Engineer: The target is a metal resistance protein from Alphaproteobacteria.

Target sequence: MIRQHSSHPAIITRLKRAEGHLRHVIGMIEAGRRCTEVAIQLQAVERVAATAKRVLIHDHIDHCLGRAGASDRSELHQLAKLL

Starting minibinder: QSAVEILVKVFKKQENVAAGIDAVEVALAENPGITVSDAEIEELGAKFKEEFGASEAEVADFKQVVKEDSQ

Predicted complex (target, then binder):
């Protein structure tokens, strides 16, 4: 569970929007839409999800840096690799 | 070309509210020089609502995305 309260609504809203958009992309594929159209929409979904990931990771790192005795150096390095 | 004109063209190409907001988010991320004033955000929100028949909650989400990514 994410510990930082302030970023949860924005992350969830972005992910729910991406979920709805991805469902639309699945529908496009089922309807036989052109590959170019599908790929453009899927790329937008991918980029929005990536933004949500960056927000989640940066928020957690900021939380750890703002609190004495937070996550150890190893955990922060592992999170940085996911960026 | 104004920020309003650019972003209206971006979301008018999209088939629904979610696609519209996502496309605008991506466009702003790819074009960090685009700056949108609060007055322009209200204008964009009105145009977005007109285009999609979007709910007040959907318009608020759109405006928040523009505010976060352009200011």
């Amino acid at each position: 569970m994410i510990r930082q309260h302030s970023s949860h609504p924005a992350i969830i809203t972005r992910l729910k929007r991406a979920e709805g958009h991805l469902r639309h992309v699945i529908g496009m594929i089922e309807a036989g839409r052109r590959c170019t159209e599908v790929a453009i929409q899927l790329q937008a979904v991918e980029r929005v999800a990536a933004t949500a990931k960056r927000v989640l990771i940066h928020d957690h790192i900021d939380h750890c840096l703002g609190r004495a005795g937070a996550s150890d150096r190893s955990e922060l390095h592992q999170l940085a690799k996911l960026l | 070309q104004s920020a309003v004109e650019i972003l209206v063209k971006v979301f008018k190409k999209q088939e629904n509210v979610a696609a519209g907001i996502d496309a605008v988010e991506v466009a702003l991320a790819e074009n960090p020089g685009i700056t949108v004033s609060d007055a322009e955000i209200e204008e964009l929100g009105a145009k977005f609502k007109e285009e999609f028949g979007a709910s007040e909650a959907e318009v608020a989400d759109f405006k928040q995305v523009v505010k976060e990514d352009s200011q």

Analyst: All structures and binding outcomes here are predictions from modelled complexes, not measurements.

Engineer: What does the binder swap Q64E do?

Analyst: Q64 sits in helix 4 and has no lasting contact with the target. The swap is predicted to be neutral, so the starting design remains the incumbent. Glutamate finds no partner either, which probably explains why the added charge matters little.

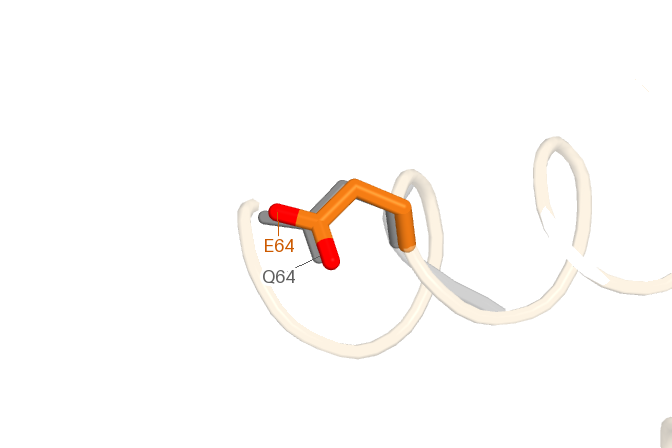
Binder swap Q64E, with the old side chain gray and the new one orange; target residues, blue in close-ups, are too distant to appear here. Only one of the repeated predictions is pictured each time, with dashes for its possible hydrogen bonds; the text goes by what most predictions agree on, which may be fewer bonds.

Engineer: What about E15T, in the binder's loop before helix 2?

Analyst: E15 hydrogen-bonds to target H24 and forms a salt bridge with target R33. The variant is predicted to bind far worse and is dropped. The model cannot place it reliably, but threonine is short and uncharged, so losing the salt bridge is a likely cause.

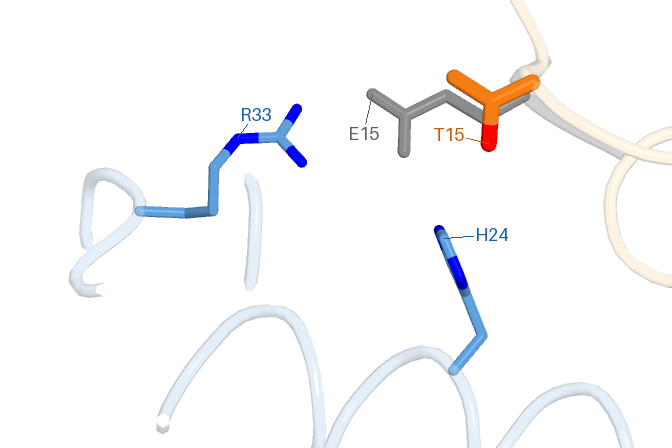
E15T laid onto the earlier design's pose, with target H24 and R33.

Engineer: And E15N at the same position?

Analyst: This again replaces the glutamate that engages target H24 and R33. The modelled interaction gets much weaker, and E15 stays. No dependable binding arrangement emerges. Asparagine can form hydrogen bonds, so polarity alone seems a poor substitute for glutamate's charge and reach.

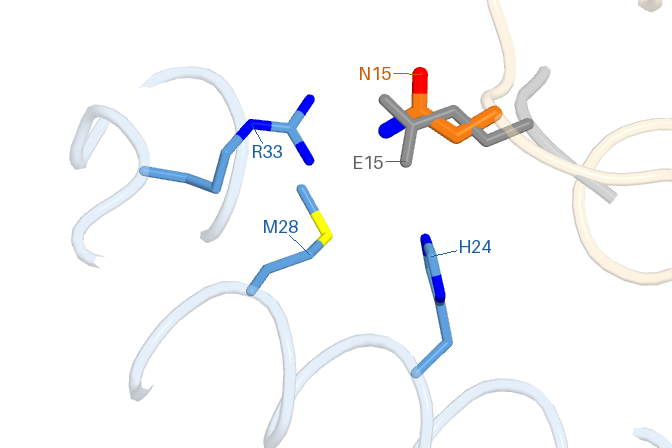
E15N laid onto the earlier design's pose, with target H24, M28 and R33.

Engineer: How does the neighbouring swap N16T fare?

Analyst: N16, in the same loop, hydrogen-bonds to target H24. The variant is predicted to bind better and becomes the incumbent. T16 rests against H24 in place of that hydrogen bond. Its branched, methyl-bearing side chain may fit the histidine ring better than an amide does.

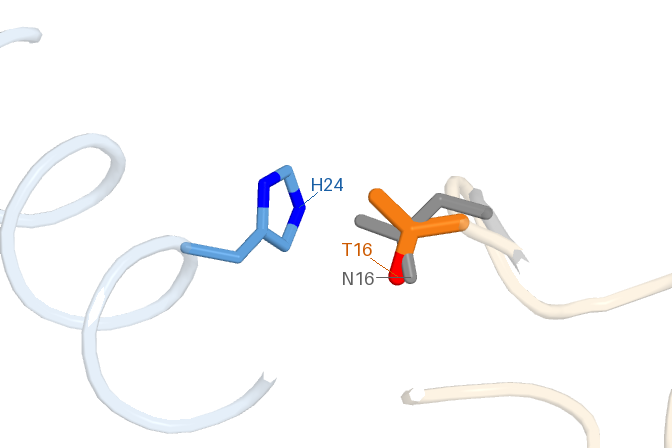
N16T beside target H24.

Engineer: Suppose T16N is combined with A60Q.

Analyst: T16 lies against target H24, while A60 in helix 4 has no regular partner. The pair is expected to hurt, so the incumbent stands. N16 only grazes H24, and Q60 makes no lasting contact. Since N16T alone is favourable, reversing it is the likelier cause, though A60Q may contribute.

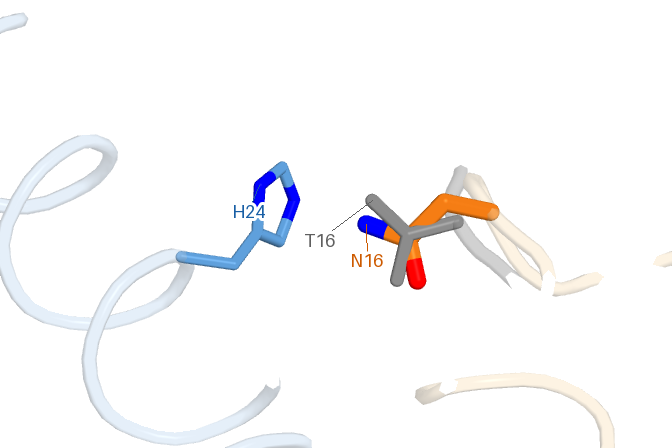
T16N beside target H24.

Engineer: What happens with A23M in the binder's helix 2?

Analyst: A23 has no persistent contact with the target. The modelled interaction gets stronger, and the new incumbent carries both T16 and M23. Methionine brushes target I40, Q41 and A44. Its long, flexible, nonpolar side chain may cover surface that alanine cannot reach, although such light contacts make that explanation tentative.

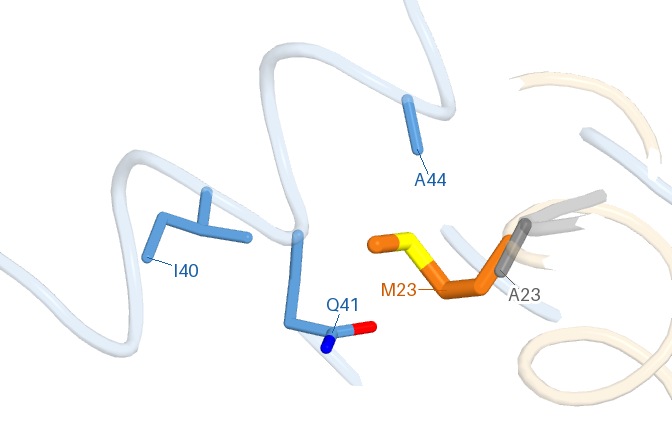
A23M with target I40, Q41 and A44.

Engineer: And I21E, in the same helix?

Analyst: I21 leans on target R17. By the model, the variant is much less likely to bind, so I21 is kept. There is no reliable complex to inspect. Glutamate near arginine sounds attractive, but this position may need nonpolar packing, and another acid could repel binder D22 and E25, which already pair with R17.

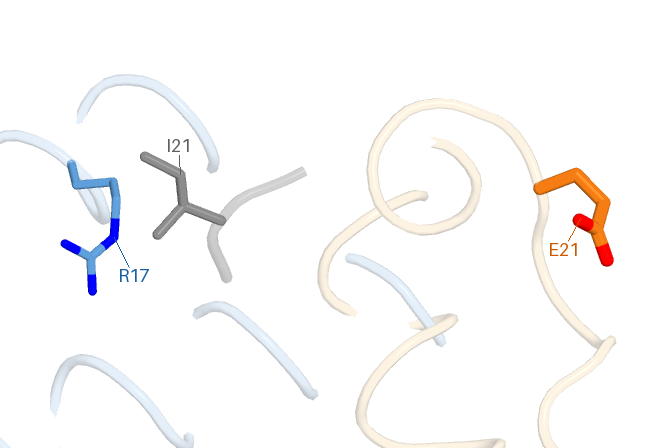
I21E laid onto the earlier design's pose, with target R17.

Engineer: What does D22E do?

Analyst: D22 in helix 2 sits against target R17, H21 and V48, with a salt bridge to R17 and a hydrogen bond to H21. The swap is predicted to be strongly deleterious and is not kept. The binder's placement becomes uncertain. With the charge unchanged, glutamate's extra methylene probably pushes the carboxylate out of a closely fitted site.

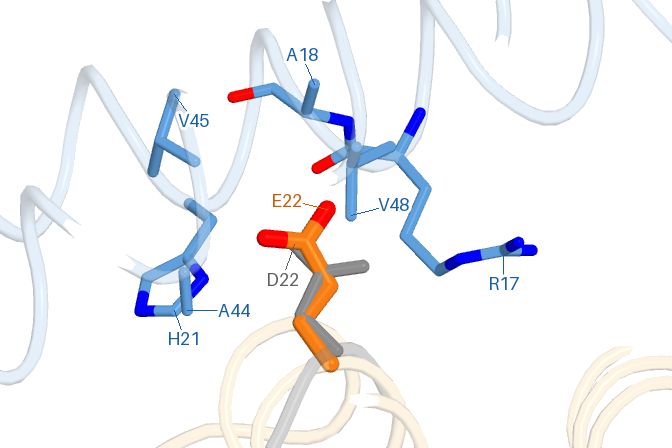
D22E among target residues including R17, H21 and V48.

Engineer: How about E15R together with I21W?

Analyst: In the incumbent, E15 packs and hydrogen-bonds with target H24 and pairs with target R33, while lying near the like-charged target E37. I21 rests on target R17. This variant is predicted to bind far worse and is discarded. Its contacts cannot be assigned with confidence. Arginine might repel R33 and tryptophan might be too bulky, but their effects cannot be separated.

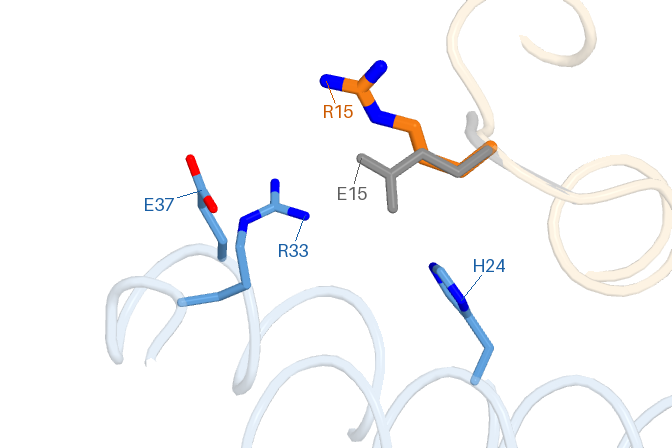
E15R with target H24, R33 and E37.

Engineer: What comes of Q14I?

Analyst: Q14, in the binder's loop, hydrogen-bonds to target Q41. The modelled interaction gets weaker, so glutamine stays. Isoleucine only skims Q41, and its side chain cannot hydrogen-bond. The salt bridges from binder D61 to target R17 and binder E68 to target R14 also vanish, suggesting that Q14 helps seat the whole binder.

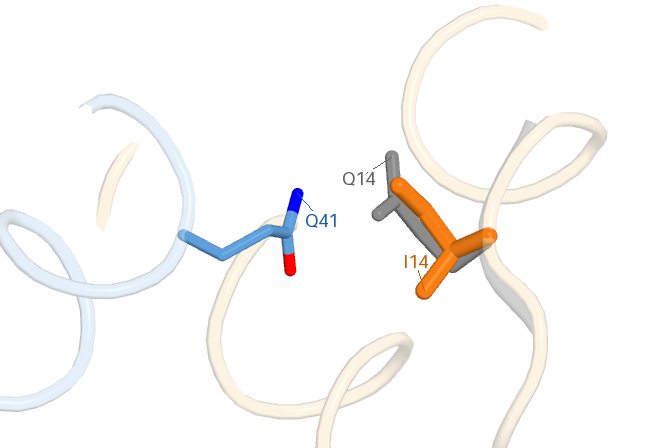
Q14I beside target Q41.

Engineer: What if T16D and M23R come together?

Analyst: T16 packs against target H24, and M23 lightly touches target I40, Q41 and A44. The combination is expected to hurt greatly and is not carried forward. The model finds no convincing way to dock it. Both swaps put charge where uncharged packing appears useful, so either or both could be responsible.

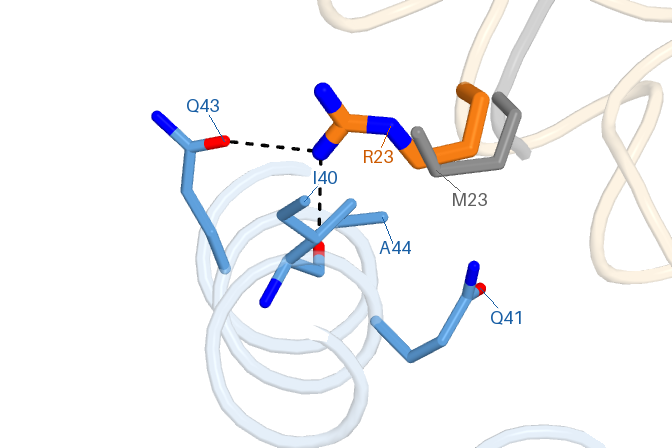
M23R with target I40, Q41, Q43 and A44.

Engineer: And A27H with D69G?

Analyst: Neither A27 in helix 2 nor D69 in helix 4 contacts the target consistently. The pair is predicted to be beneficial and joins T16 and M23 in the incumbent. The new residues have no steady partners either, although binder D61 now packs against target T13. The effect may be indirect; the contacts do not clearly explain it or show which swap matters.

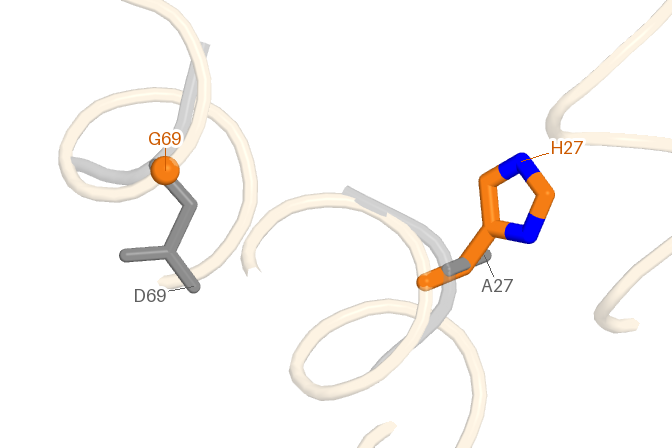
A27H and D69G, with no target residue near enough to draw.

Engineer: How does E58Q compare with that incumbent?

Analyst: E58 in helix 4 has no regular target partner. Predicted binding is about the same, and the swap is not adopted. Q58 also stays out of the interface, so this charge seems dispensable.

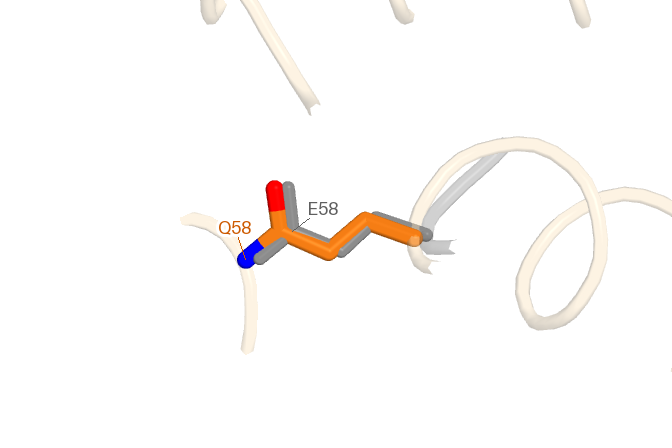
E58Q, with no target residue within drawing range.

Engineer: What about Q14I paired with V65L?

Analyst: Q14 hydrogen-bonds to target Q41, and V65 in helix 4 just reaches target R17. The variant is far less likely to bind, by the model, and the incumbent holds. No trustworthy pose results. Q14I alone is unfavourable in an earlier background, so its lost hydrogen bond probably contributes, while leucine's share is unknown.

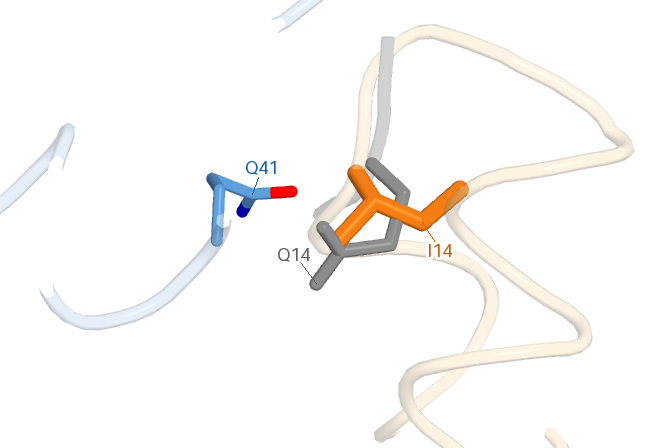
The Q14I swap of this pair, beside target Q41.

Engineer: And Q14R with E30M?

Analyst: Q14 has its hydrogen bond to target Q41, while E30 in helix 2 forms a salt bridge with target R47. The modelled interaction gets much weaker, and neither swap is kept. Binder R14 makes only glancing contact with Q41, and M30 has no lasting partner. Binder E15 is no longer close to target E37, but any relief from repulsion is apparently outweighed by the lost polar contacts. Neither swap can be singled out.

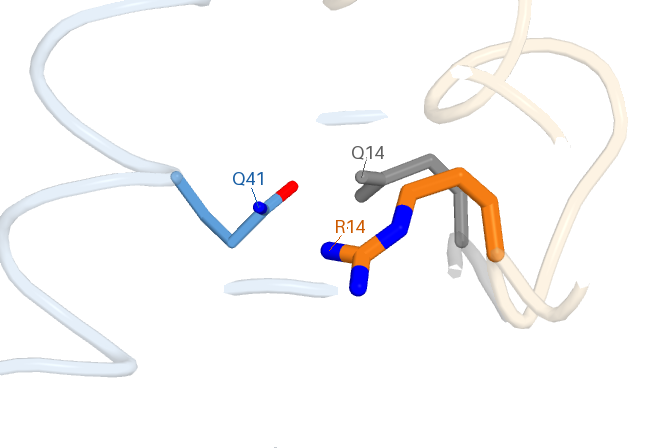
Q14R beside target Q41.

Engineer: What does the model say about E56D?

Analyst: E56 in helix 4 makes no sustained target contact. The swap is predicted to be neutral, leaving the incumbent in place. Aspartate makes none either, and shortening an acid outside the interface presumably changes little.

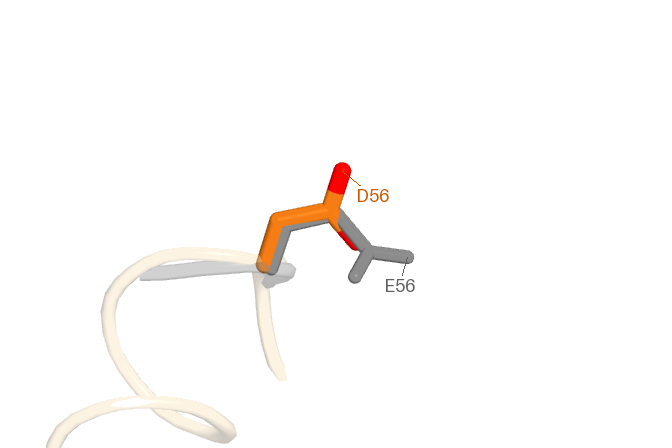
E56D, with no target residue close enough to show.

Engineer: And A60E?

Analyst: A60, also in helix 4, does not engage the target. The swap is expected neither to help nor to hurt, so alanine stays. E60 gains no stable contact, even though its neighbour D61 pairs with target R17. An added acid probably has to reach a partner to be useful.

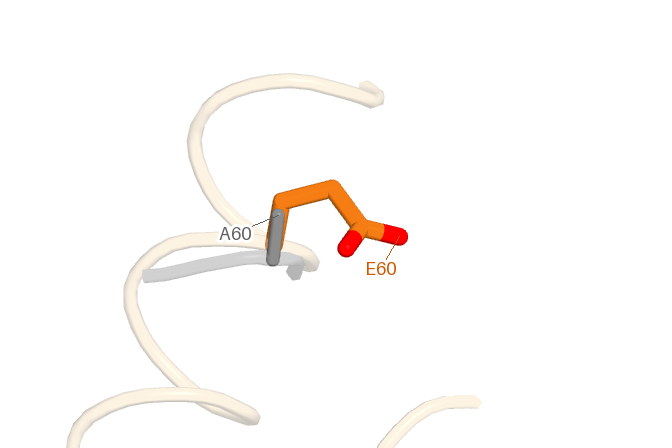
A60E, with no target residue near enough to appear.

Engineer: How do E15H and E68R do together?

Analyst: E15 engages target H24 and R33, and E68 in helix 4 forms a salt bridge with target R14. The pair is predicted to be strongly deleterious and is dropped. H15 still lies against H24 but lacks the hydrogen bond and the bridge to R33, while R68 puts positive charge beside R14. Binder M23 gains packing against target H21, which apparently cannot compensate. Both swaps remove a charge pair, so both plausibly contribute.

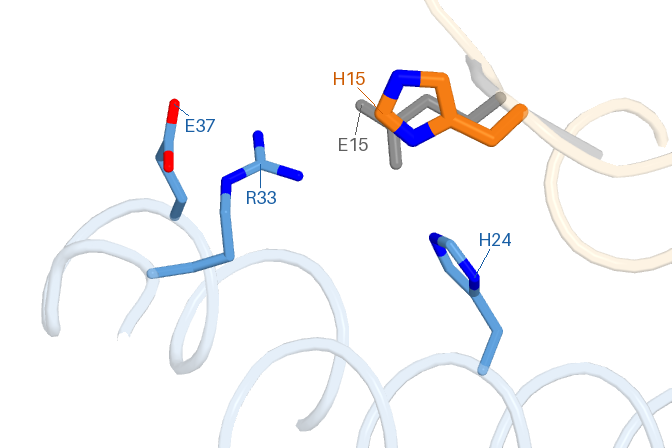
E15H with target H24, R33 and E37.

Engineer: What about E15Y on its own?

Analyst: E15 packs and hydrogen-bonds with target H24 and bridges to target R33, close to target E37. The variant is predicted to bind much worse, so glutamate is retained. Tyrosine preserves only the packing against H24. Like every other replacement tried here, it lacks the carboxylate, which suggests that the salt bridge and hydrogen bond matter more than packing alone.

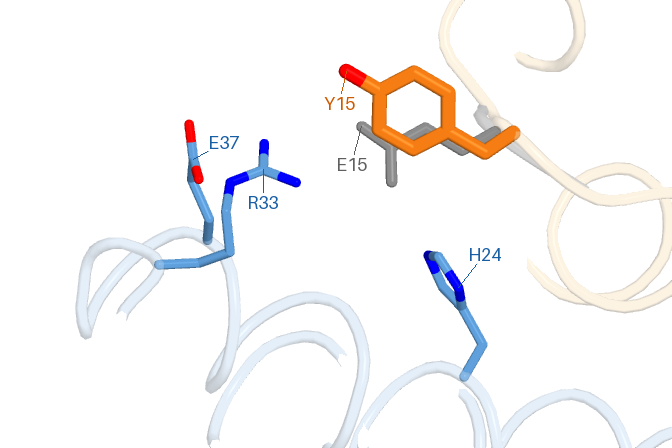
E15Y with target H24, R33 and E37.

Engineer: Which design is best overall?

Analyst: It is the incumbent carrying N16T, A23M, A27H and D69G. It is predicted to bind far better than the starting design, and its interface is modelled with confidence.

Final sequence: QSAVEILVKVFKKQETVAAGIDMVEVHLAENPGITVSDAEIEELGAKFKEEFGASEAEVADFKQVVKEGSQ

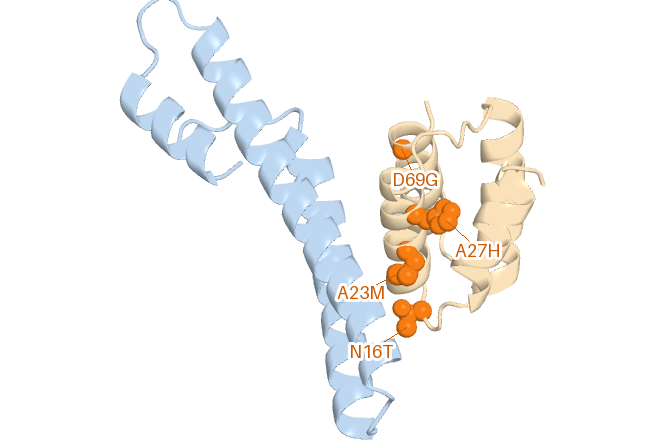
The whole final complex, with the target pale blue, the binder pale orange and the side chains that differ from the start as orange spheres.

Engineer: So what does this target want from a binder?

Analyst: The predictions favor acids placed to meet the target's arginines. Binder E15 pairs with target R33, binder D22 and D61 with target R17, binder E25 with target R14 and R17, binder E30 with target R47, and binder E68 with target R14. Single swaps give the clearest support for glutamate at 15 and aspartate at 22, where even a slightly longer acid is strongly disfavored. E30 and E68 change only alongside other swaps, and the case for E25 and D61 rests on modelled contacts alone.

Around those charges, the predictions favor a hydrogen-bonding glutamine at binder position 14 for target Q41, threonine at 16 against target H24, nonpolar isoleucine at 21 against target R17, and methionine at 23 near target I40, Q41 and A44. The binder's small A18 and A19 lie against target H21, and its V26 against target A44 and R47, though none of these is varied. Binder H27 and G69 are favored as a pair, for unclear reasons.

By the model, the things to avoid are removing or reversing the paired acids, lengthening D22, giving up the hydrogen bond at 14, and putting an acid at 21 or charges at 16 and 23 together. The single swaps at binder positions 56, 58, 60 and 64, which have no steady target partner, leave predicted binding about where it is.